# Nanobody swaps against a CUB domain of Drosophila cubilin

The target was a CUB domain from the cubilin homolog of Drosophila melanogaster. Its site consisted of β-strands and adjoining loops bearing a mix of aromatic, aliphatic and polar side chains.

Target sequence: CGQTIIVDETMFDYIQMSRQAARNESCLWVFQAVEPNKRIIFTPTHVKLREDANQQYPTEGDCLNVGVKIYEGTEPQGTPRLKFCRSHPPALISNGQALTVSVPLQLVEEFQGHYMTM

Starting nanobody: EVQLVESGGGLVQPGGSLTLSCAASGSDFDILFMAWYRQAPGKKRELVAGILLETLPLYADSVKGRFTISRDNAKNSVYLQMNSLRAEDTAVYYCAVLLAGPRGTNHWGQGTLVTVSS

Modelled complex:
């Protein structure tokens, strides 16, 4: 699940995670700007935890390290730029040409986010 | 459900000014991002200006220094002050908003025509 999206200047659009069974795996969304001088703006708009995750992690701090992570670049490696699990953070502007969004299927039931380039 | 009402379009001579406004009405929504796009005849829709959250304006290179975006959070409205208008600014201008929540994605207004000609 997830996909790589090449983002051009006409796009003002969103991704919505398709319904998935819980499993020890993450959906990966890679947003890459068409032009090397352009950046990605990604705005998470909705995140909903699975019921058992809701009970296990009652606050944001409880699940921050096991939740959604957004990385600079095309790989989900290194120190993430953002981490969240219950409430969506503000928009993130990439430093380079790409962002990678990792959505853990064990915790997250619903996820939506918006993307554009600038 | 959010409704977007654009206004302020019209016919103006080169070098003139217009102010576009877009009011968002409705309930049960958080507006995360408001923007103006435009589409000239035979061209793809393009970003003109946007304002992330409440404070960070973004501009296309072609309008920097001529256009100013602002937001009135009390009225859920965004304004585009367009100065030093040129023939190439002729387009239908669309308000776009990004909402939080599972029913909220991107929403577009109906558009307002701006014509710059002698």
């Amino acid at each position: 699940c997830g996909q790589t999206i090449i983002v051009d200047e006409t796009m003002f659009d969103y991704i919505q995670m398709s319904r998935q069974a819980a499993r020890n795996e993450s959906c990966l969304w890679v947003f890459q700007a068409v032009e090397p001088n352009k950046r990605i703006i990604f705005t998470p708009t909705h995140v909903k935890l699975r019921e058992d995750a809701n009970q296990q992690y009652p606050t944001e701090g409880d699940c921050l390290n096991v939740g959604v992570k957004i990385y600079e670049g095309t790989e989900p490696q290194g120190t993430p730029r953002l981490k969240f699990c219950r409430s969506h953070p503000p928009a993130l502007i990439s430093n380079g040409q790409a962002l990678t969004v990792s959505v853990p299927l064990q915790l997250v039931e619903e996820f939506q986010g918006h993307y554009m380039t600038m | 459900e959010v409704q977007l009402v654009e206004s302020g379009g019209g016919l103006v001579q080169p070098g003139g000014s217009l102010t576009l406004s877009c009011a968002a009405s409705g309930s049960d929504f958080d507006i995360l991002f408001m923007a103006w796009y435009r589409q000239a005849p035979g061209k793809k829709r393009e970003l003109v200006a946007g304002i992330l959250l409440e404070t960070l304006p973004l501009y296309a290179d072609s309008v920097k220094g001529r256009f100013t975006i602002s937001r009135d959070n009390a009225k859920n409205s965004v304004y585009l002050q367009m100065n030093s208008l040129r023939a190439e600014d002729t387009a239908v201008y669309y308000c776009a908003v990004l909402l939080a929540g599972p029913r909220g994605t991107n929403h577009w207004g109906q558009g307002t025509l701006v014509t710059v000609s002698s």

All structures and binding effects described here were predicted by computation, and none was measured experimentally. Each trial made one or more swaps in the baseline, the best binder up to that point, and was compared with it.

## Trial 1: L53E

L53, in the binder's CDR2, rested against target P90. With glutamate there, the nanobody was a poorer predicted binder, and the swap was dropped. No reliable pose emerged, so the contacts could not explain the loss.

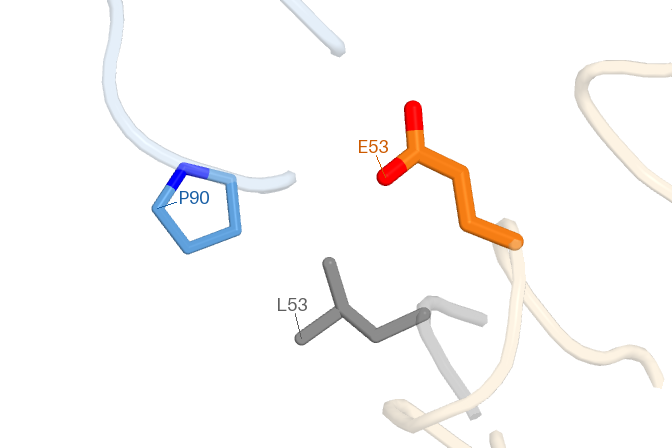
L53E beside target P90, with the old side chain in gray, the new one in orange and the target in blue. Dashes in these pictures mark polar contacts in a single prediction; a bond that most other predictions lack is treated as absent in the text.

## Trial 2: L52K+G101N

L52 in CDR2 touched target I41 and A91, while G101 in CDR3 shared a backbone hydrogen bond with target T45. Swapping both brought a large predicted loss, and neither was kept. The binder's placement was uncertain. Lysine may have put a charge on a nonpolar patch, or asparagine may have disturbed the backbone pairing, but their effects could not be separated.

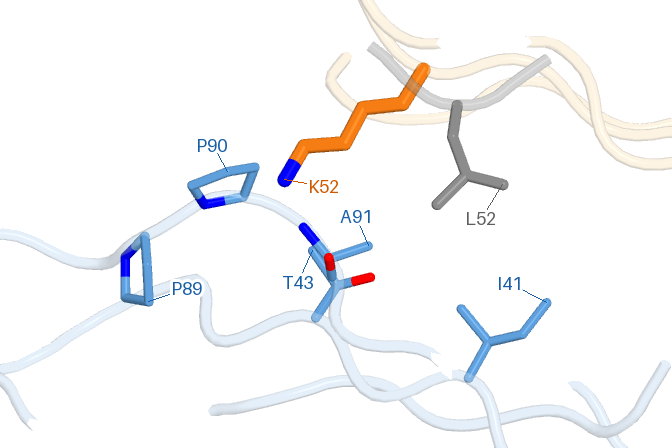
L52K near target I41, T43 and A91.

## Trial 3: G101A

This swap added only a methyl group to the glycine paired with target T45. The variant was predicted to bind worse and was set aside. It had no dependable pose; possibly the close approach of the backbones relied on glycine's small size or flexibility.

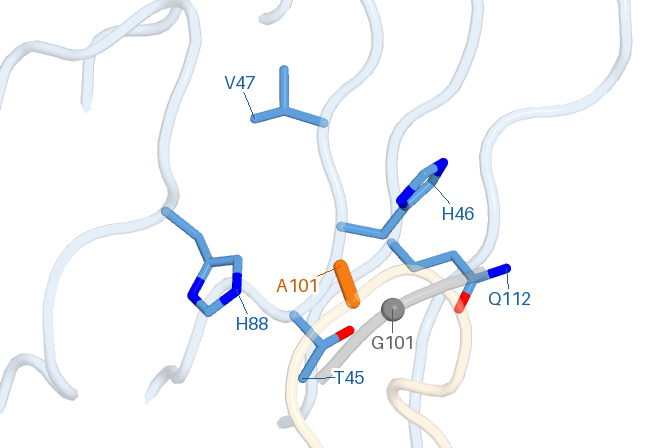
G101A laid onto the earlier design's pose, near target T45, H46 and Q112.

## Trial 4: F33I

The ring of F33 in CDR1 lay against target F12 and M116. Isoleucine gave a predicted gain and entered the baseline. It kept both contacts, and binder L98 now reached target F12, although binder E46 came near the like charge of target E9. The smaller hydrophobic side chain may have let its neighbours settle more closely around F12.

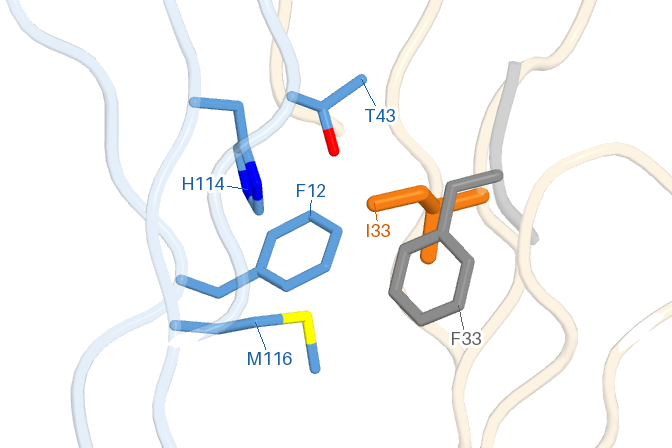
F33I among target F12, T43, H114 and M116.

## Trial 5: L98K

L98 in CDR3 contacted target F12, T43, T45 and H114. The lysine variant was far inferior by the score, so leucine stayed. No convincing complex was modelled, plausibly because burying a charge in the middle of the interface was costly.

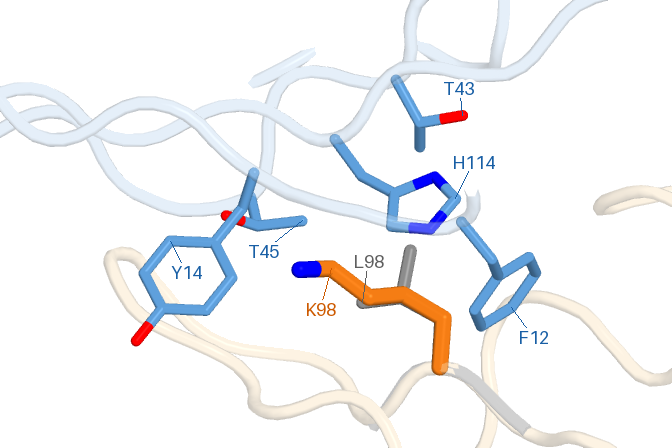
L98K laid onto the earlier design's pose, near target F12, T43, T45 and H114.

## Trial 6: I33A

Binder I33, which touched target F12 and M116, was trimmed to alanine. The result was a poorer predicted binder, and isoleucine was retained. A33 made no lasting contact, and binder L53 lost its contact with target P90. Alanine was probably too short to fill the space.

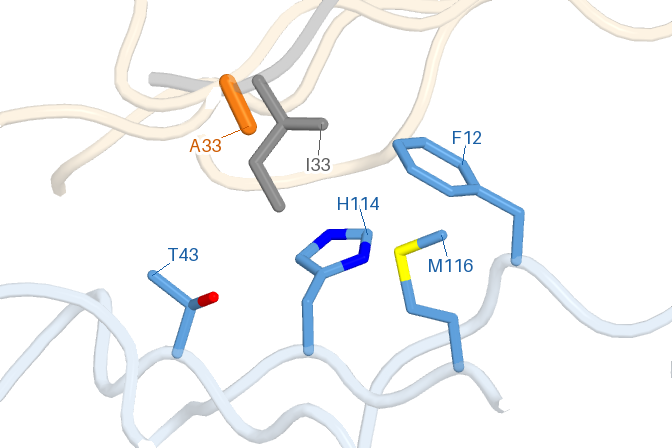
I33A facing target F12, T43, H114 and M116.

## Trial 7: L98V

Valine replaced the CDR3 leucine that lay across target F12, T43, T45 and H114. This design was predicted to bind better and became the baseline. V98 touched only F12 and H114, but binder L32 gained target T43, and the starting design's backbone bond between binder G101 and target T45 reappeared. A compact nonpolar residue may have allowed the surrounding loops to seat better.

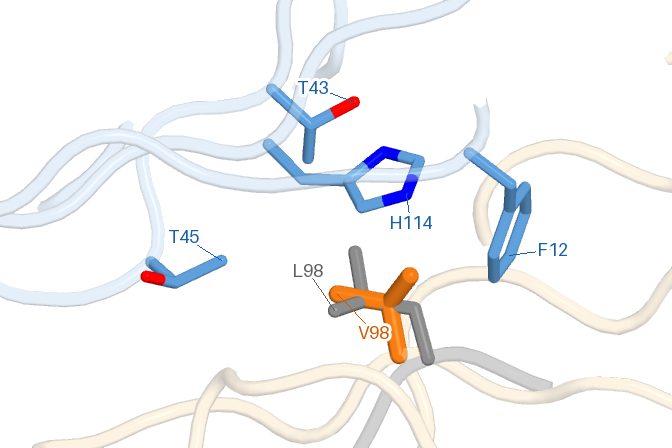
L98V among target F12, T43, T45 and H114.

## Trial 8: P102E

P102 in CDR3 leaned on target H46, and its backbone hydrogen-bonded to target Q112. Glutamate caused a large predicted loss and was discarded. The pose was unresolved, leaving the cause open, though a long, charged side chain may have suited this spot poorly.

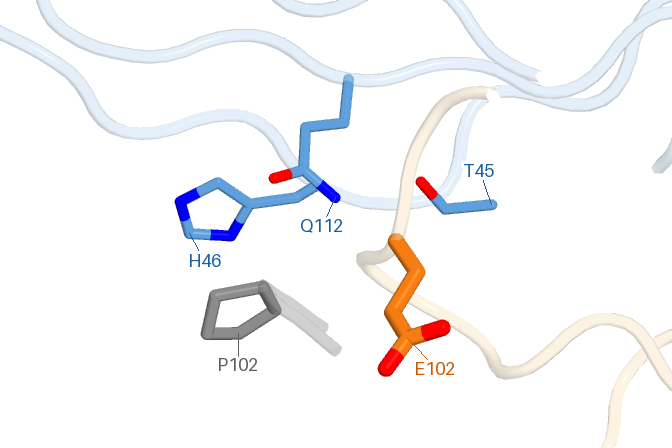
P102E laid onto the earlier design's pose, near target T45, H46 and Q112.

## Trial 9: A96W

A96, at the base of CDR3, sat against target F12. With tryptophan, the nanobody was a far poorer predicted binder, and the baseline stood. The variant could not be placed reliably. The bulky indole probably claimed space that F12 needed.

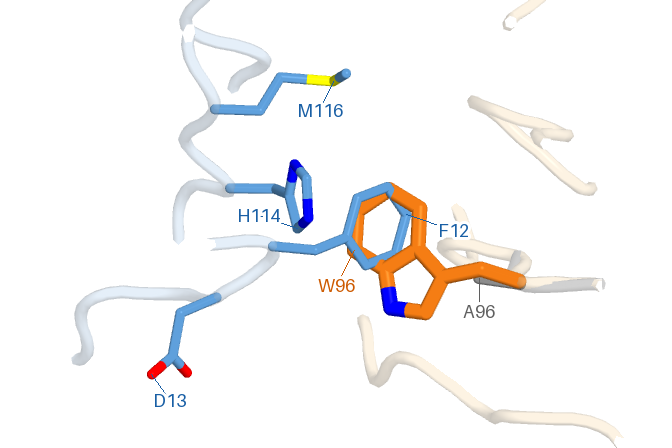
A96W laid onto the earlier design's pose, near target F12, H114 and M116.

## Trial 10: N106R

N106 in CDR3 touched target F12 and D13 and hydrogen-bonded to target H114 and the F12 backbone. The arginine variant was predicted to bind far worse and was not kept. It yielded no trustworthy pose. Arginine was likely too long to reproduce the amide's close-range bonds.

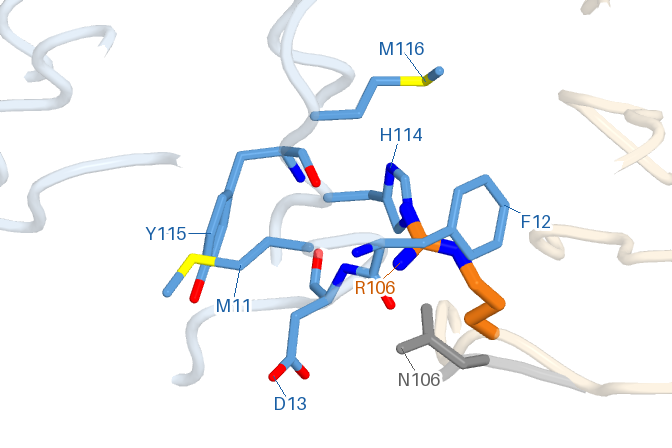
N106R laid onto the earlier design's pose, near target F12, D13 and H114.

## Trial 11: L52I

Binder L52, then touching target I41, was exchanged for its isomer. Predicted binding was essentially unchanged, so leucine remained. I52 reached target I93 as well as I41, and binder T105 gained target T45. The patch seemed to accept either aliphatic shape, and the added contacts brought no evident benefit.

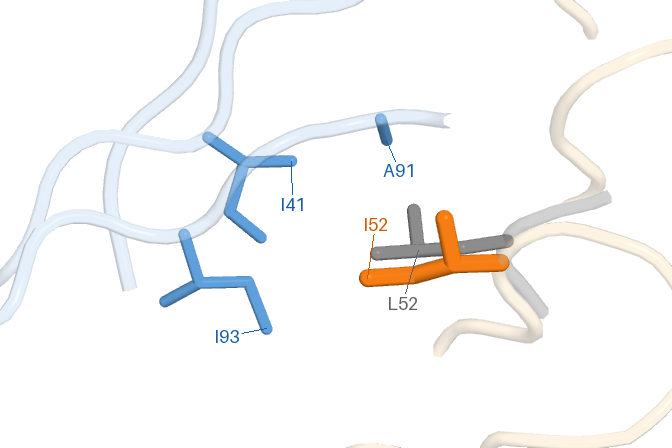
L52I beside target I41, A91 and I93.

## Trial 12: N106F

Phenylalanine replaced the binder asparagine that bonded to target H114 and the target F12 backbone. A large predicted loss followed, and N106 stayed. The ring touched target F12, D13, Y14 and H114, while binder L52 and L58 gained target A91 and I41, respectively. The amide's hydrogen bonds were gone, however, and broader packing apparently could not replace them.

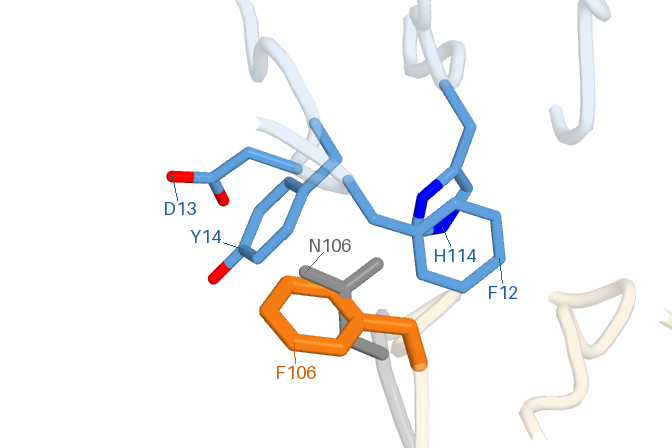
N106F among target F12, D13, Y14 and H114.

## Trial 13: I33P

In this baseline, binder I33 contacted target F12 and T43. Proline there was far inferior by the score and was rejected. No well-defined pose resulted. Proline restricts the backbone and lacks an amide hydrogen, so it may have distorted the end of CDR1.

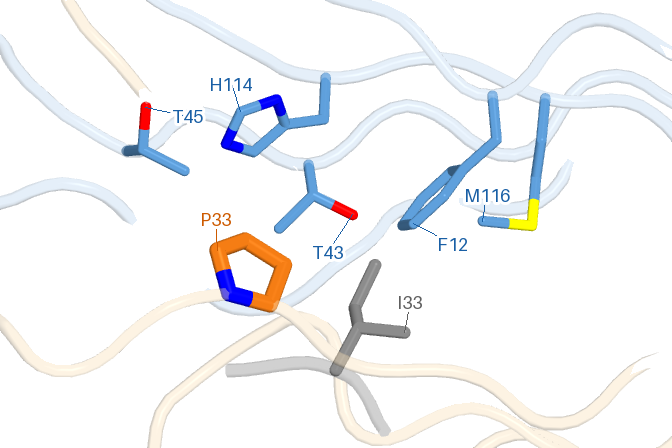
I33P near target F12, T43, H114 and M116.

## Trial 14: P102S

Serine replaced the CDR3 proline that met target H46 and Q112. The variant was an equally good predicted binder, near enough, and proline was retained. S102 preserved both interactions. Binder V98 and the L99 backbone engaged target Y14 as binder T105 left it, and the binder's G104 backbone bonded to target Q112. The proline ring thus seemed dispensable, suggesting that glutamate's size or charge had caused the earlier loss.

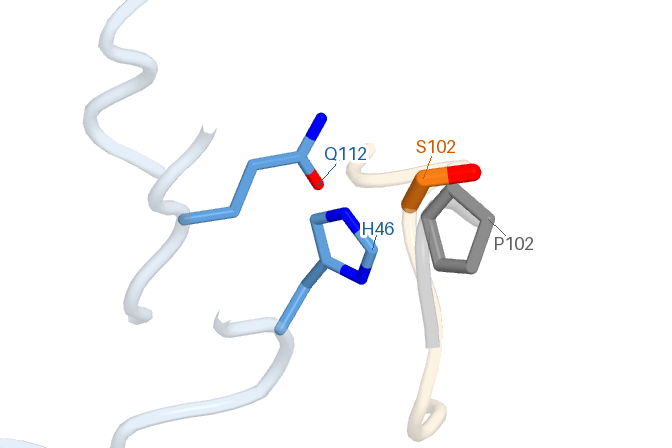
P102S beside target H46 and Q112.

## Trial 15: L53E+T105N

Binder L53 rested on target P90, and T105 in CDR3 on target Y14. The double swap was superior by the score, and both changes were carried forward. E53 kept the P90 contact and hydrogen-bonded to the backbone of target A91. N105 only grazed Y14, which instead met binder V98 and bonded to the binder's L99 backbone; the G104 backbone also bonded to target Q112.

These bonds may have helped, but similar CDR3 contacts had appeared with P102S without a gain. L53E alone had been a predicted loss in the starting design, and T105N was never tried alone, so neither swap could take the credit.

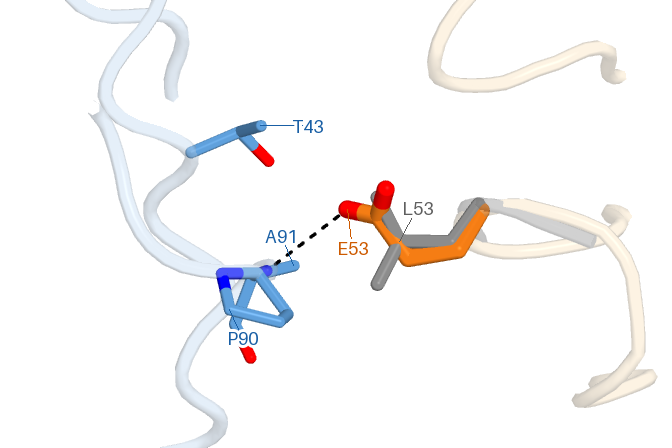
L53E near target T43, P90 and A91.

## Trial 16: E53I+V98I

Binder E53 engaged target P90 and A91, while binder V98 touched target F12, Y14 and H114. With isoleucine at both positions, the design was predicted to bind far worse, and the baseline held. I53 had no persistent contact, and I98 kept F12 and H114 but lost Y14. The hydrogen bonds from binder L99 to target Y14 and from binder N106 to target D13 also disappeared. Loss of the A91 bond, crowding in CDR3, or both could have been responsible.

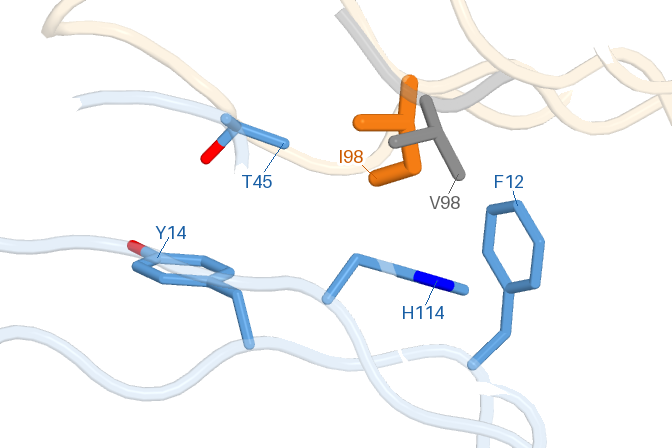
V98I among target F12, Y14, T45 and H114.

## Final design: F33I+L53E+L98V+T105N

The best design came from trial 15. It was a far better predicted binder than the starting nanobody, and its interface was modelled with confidence.

Final sequence: EVQLVESGGGLVQPGGSLTLSCAASGSDFDILIMAWYRQAPGKKRELVAGILEETLPLYADSVKGRFTISRDNAKNSVYLQMNSLRAEDTAVYYCAVVLAGPRGNNHWGQGTLVTVSS

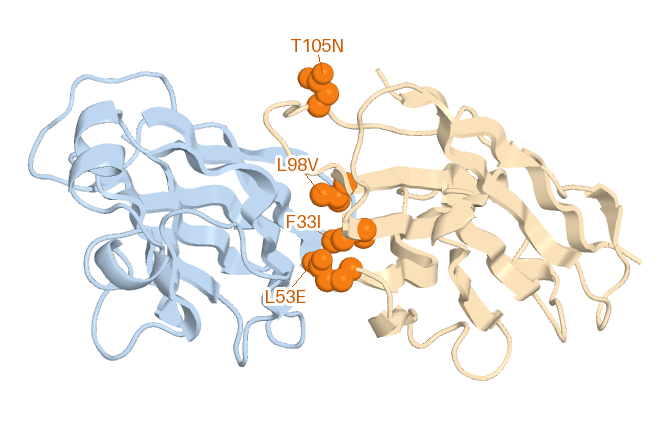
The whole final complex, with the target in pale blue, the binder in pale orange and the side chains that differ from the start as orange spheres.

## What the predictions favored

The modelled interface centred on target F12, surrounded by binder Y37, A96, V98, N106 and W108. Nearby, the predictions favored compact nonpolar side chains: alanine over tryptophan at binder position 96, valine over leucine or lysine at 98, and isoleucine at 33, although I33 was not among the final model's contacts. Binder L32, L47, L52 and L58 supplied further packing, and isoleucine served about as well at 52.

Hydrogen bonding called for different residues. The predictions favored asparagine at binder position 106, glycine at 101 for backbone pairing with target T45, and proline or serine at 102. Glutamate at 53 was favored only alongside N105 in the later baseline.

The swaps to avoid were lysine at 98, glutamate at 102, bulky residues at 96 or 106, a side chain at 101, alanine or proline at 33, and the pairs L52K+G101N and E53I+V98I. Overall, close fit and preserved hydrogen bonds appeared to matter more for predicted binding than additional contacts.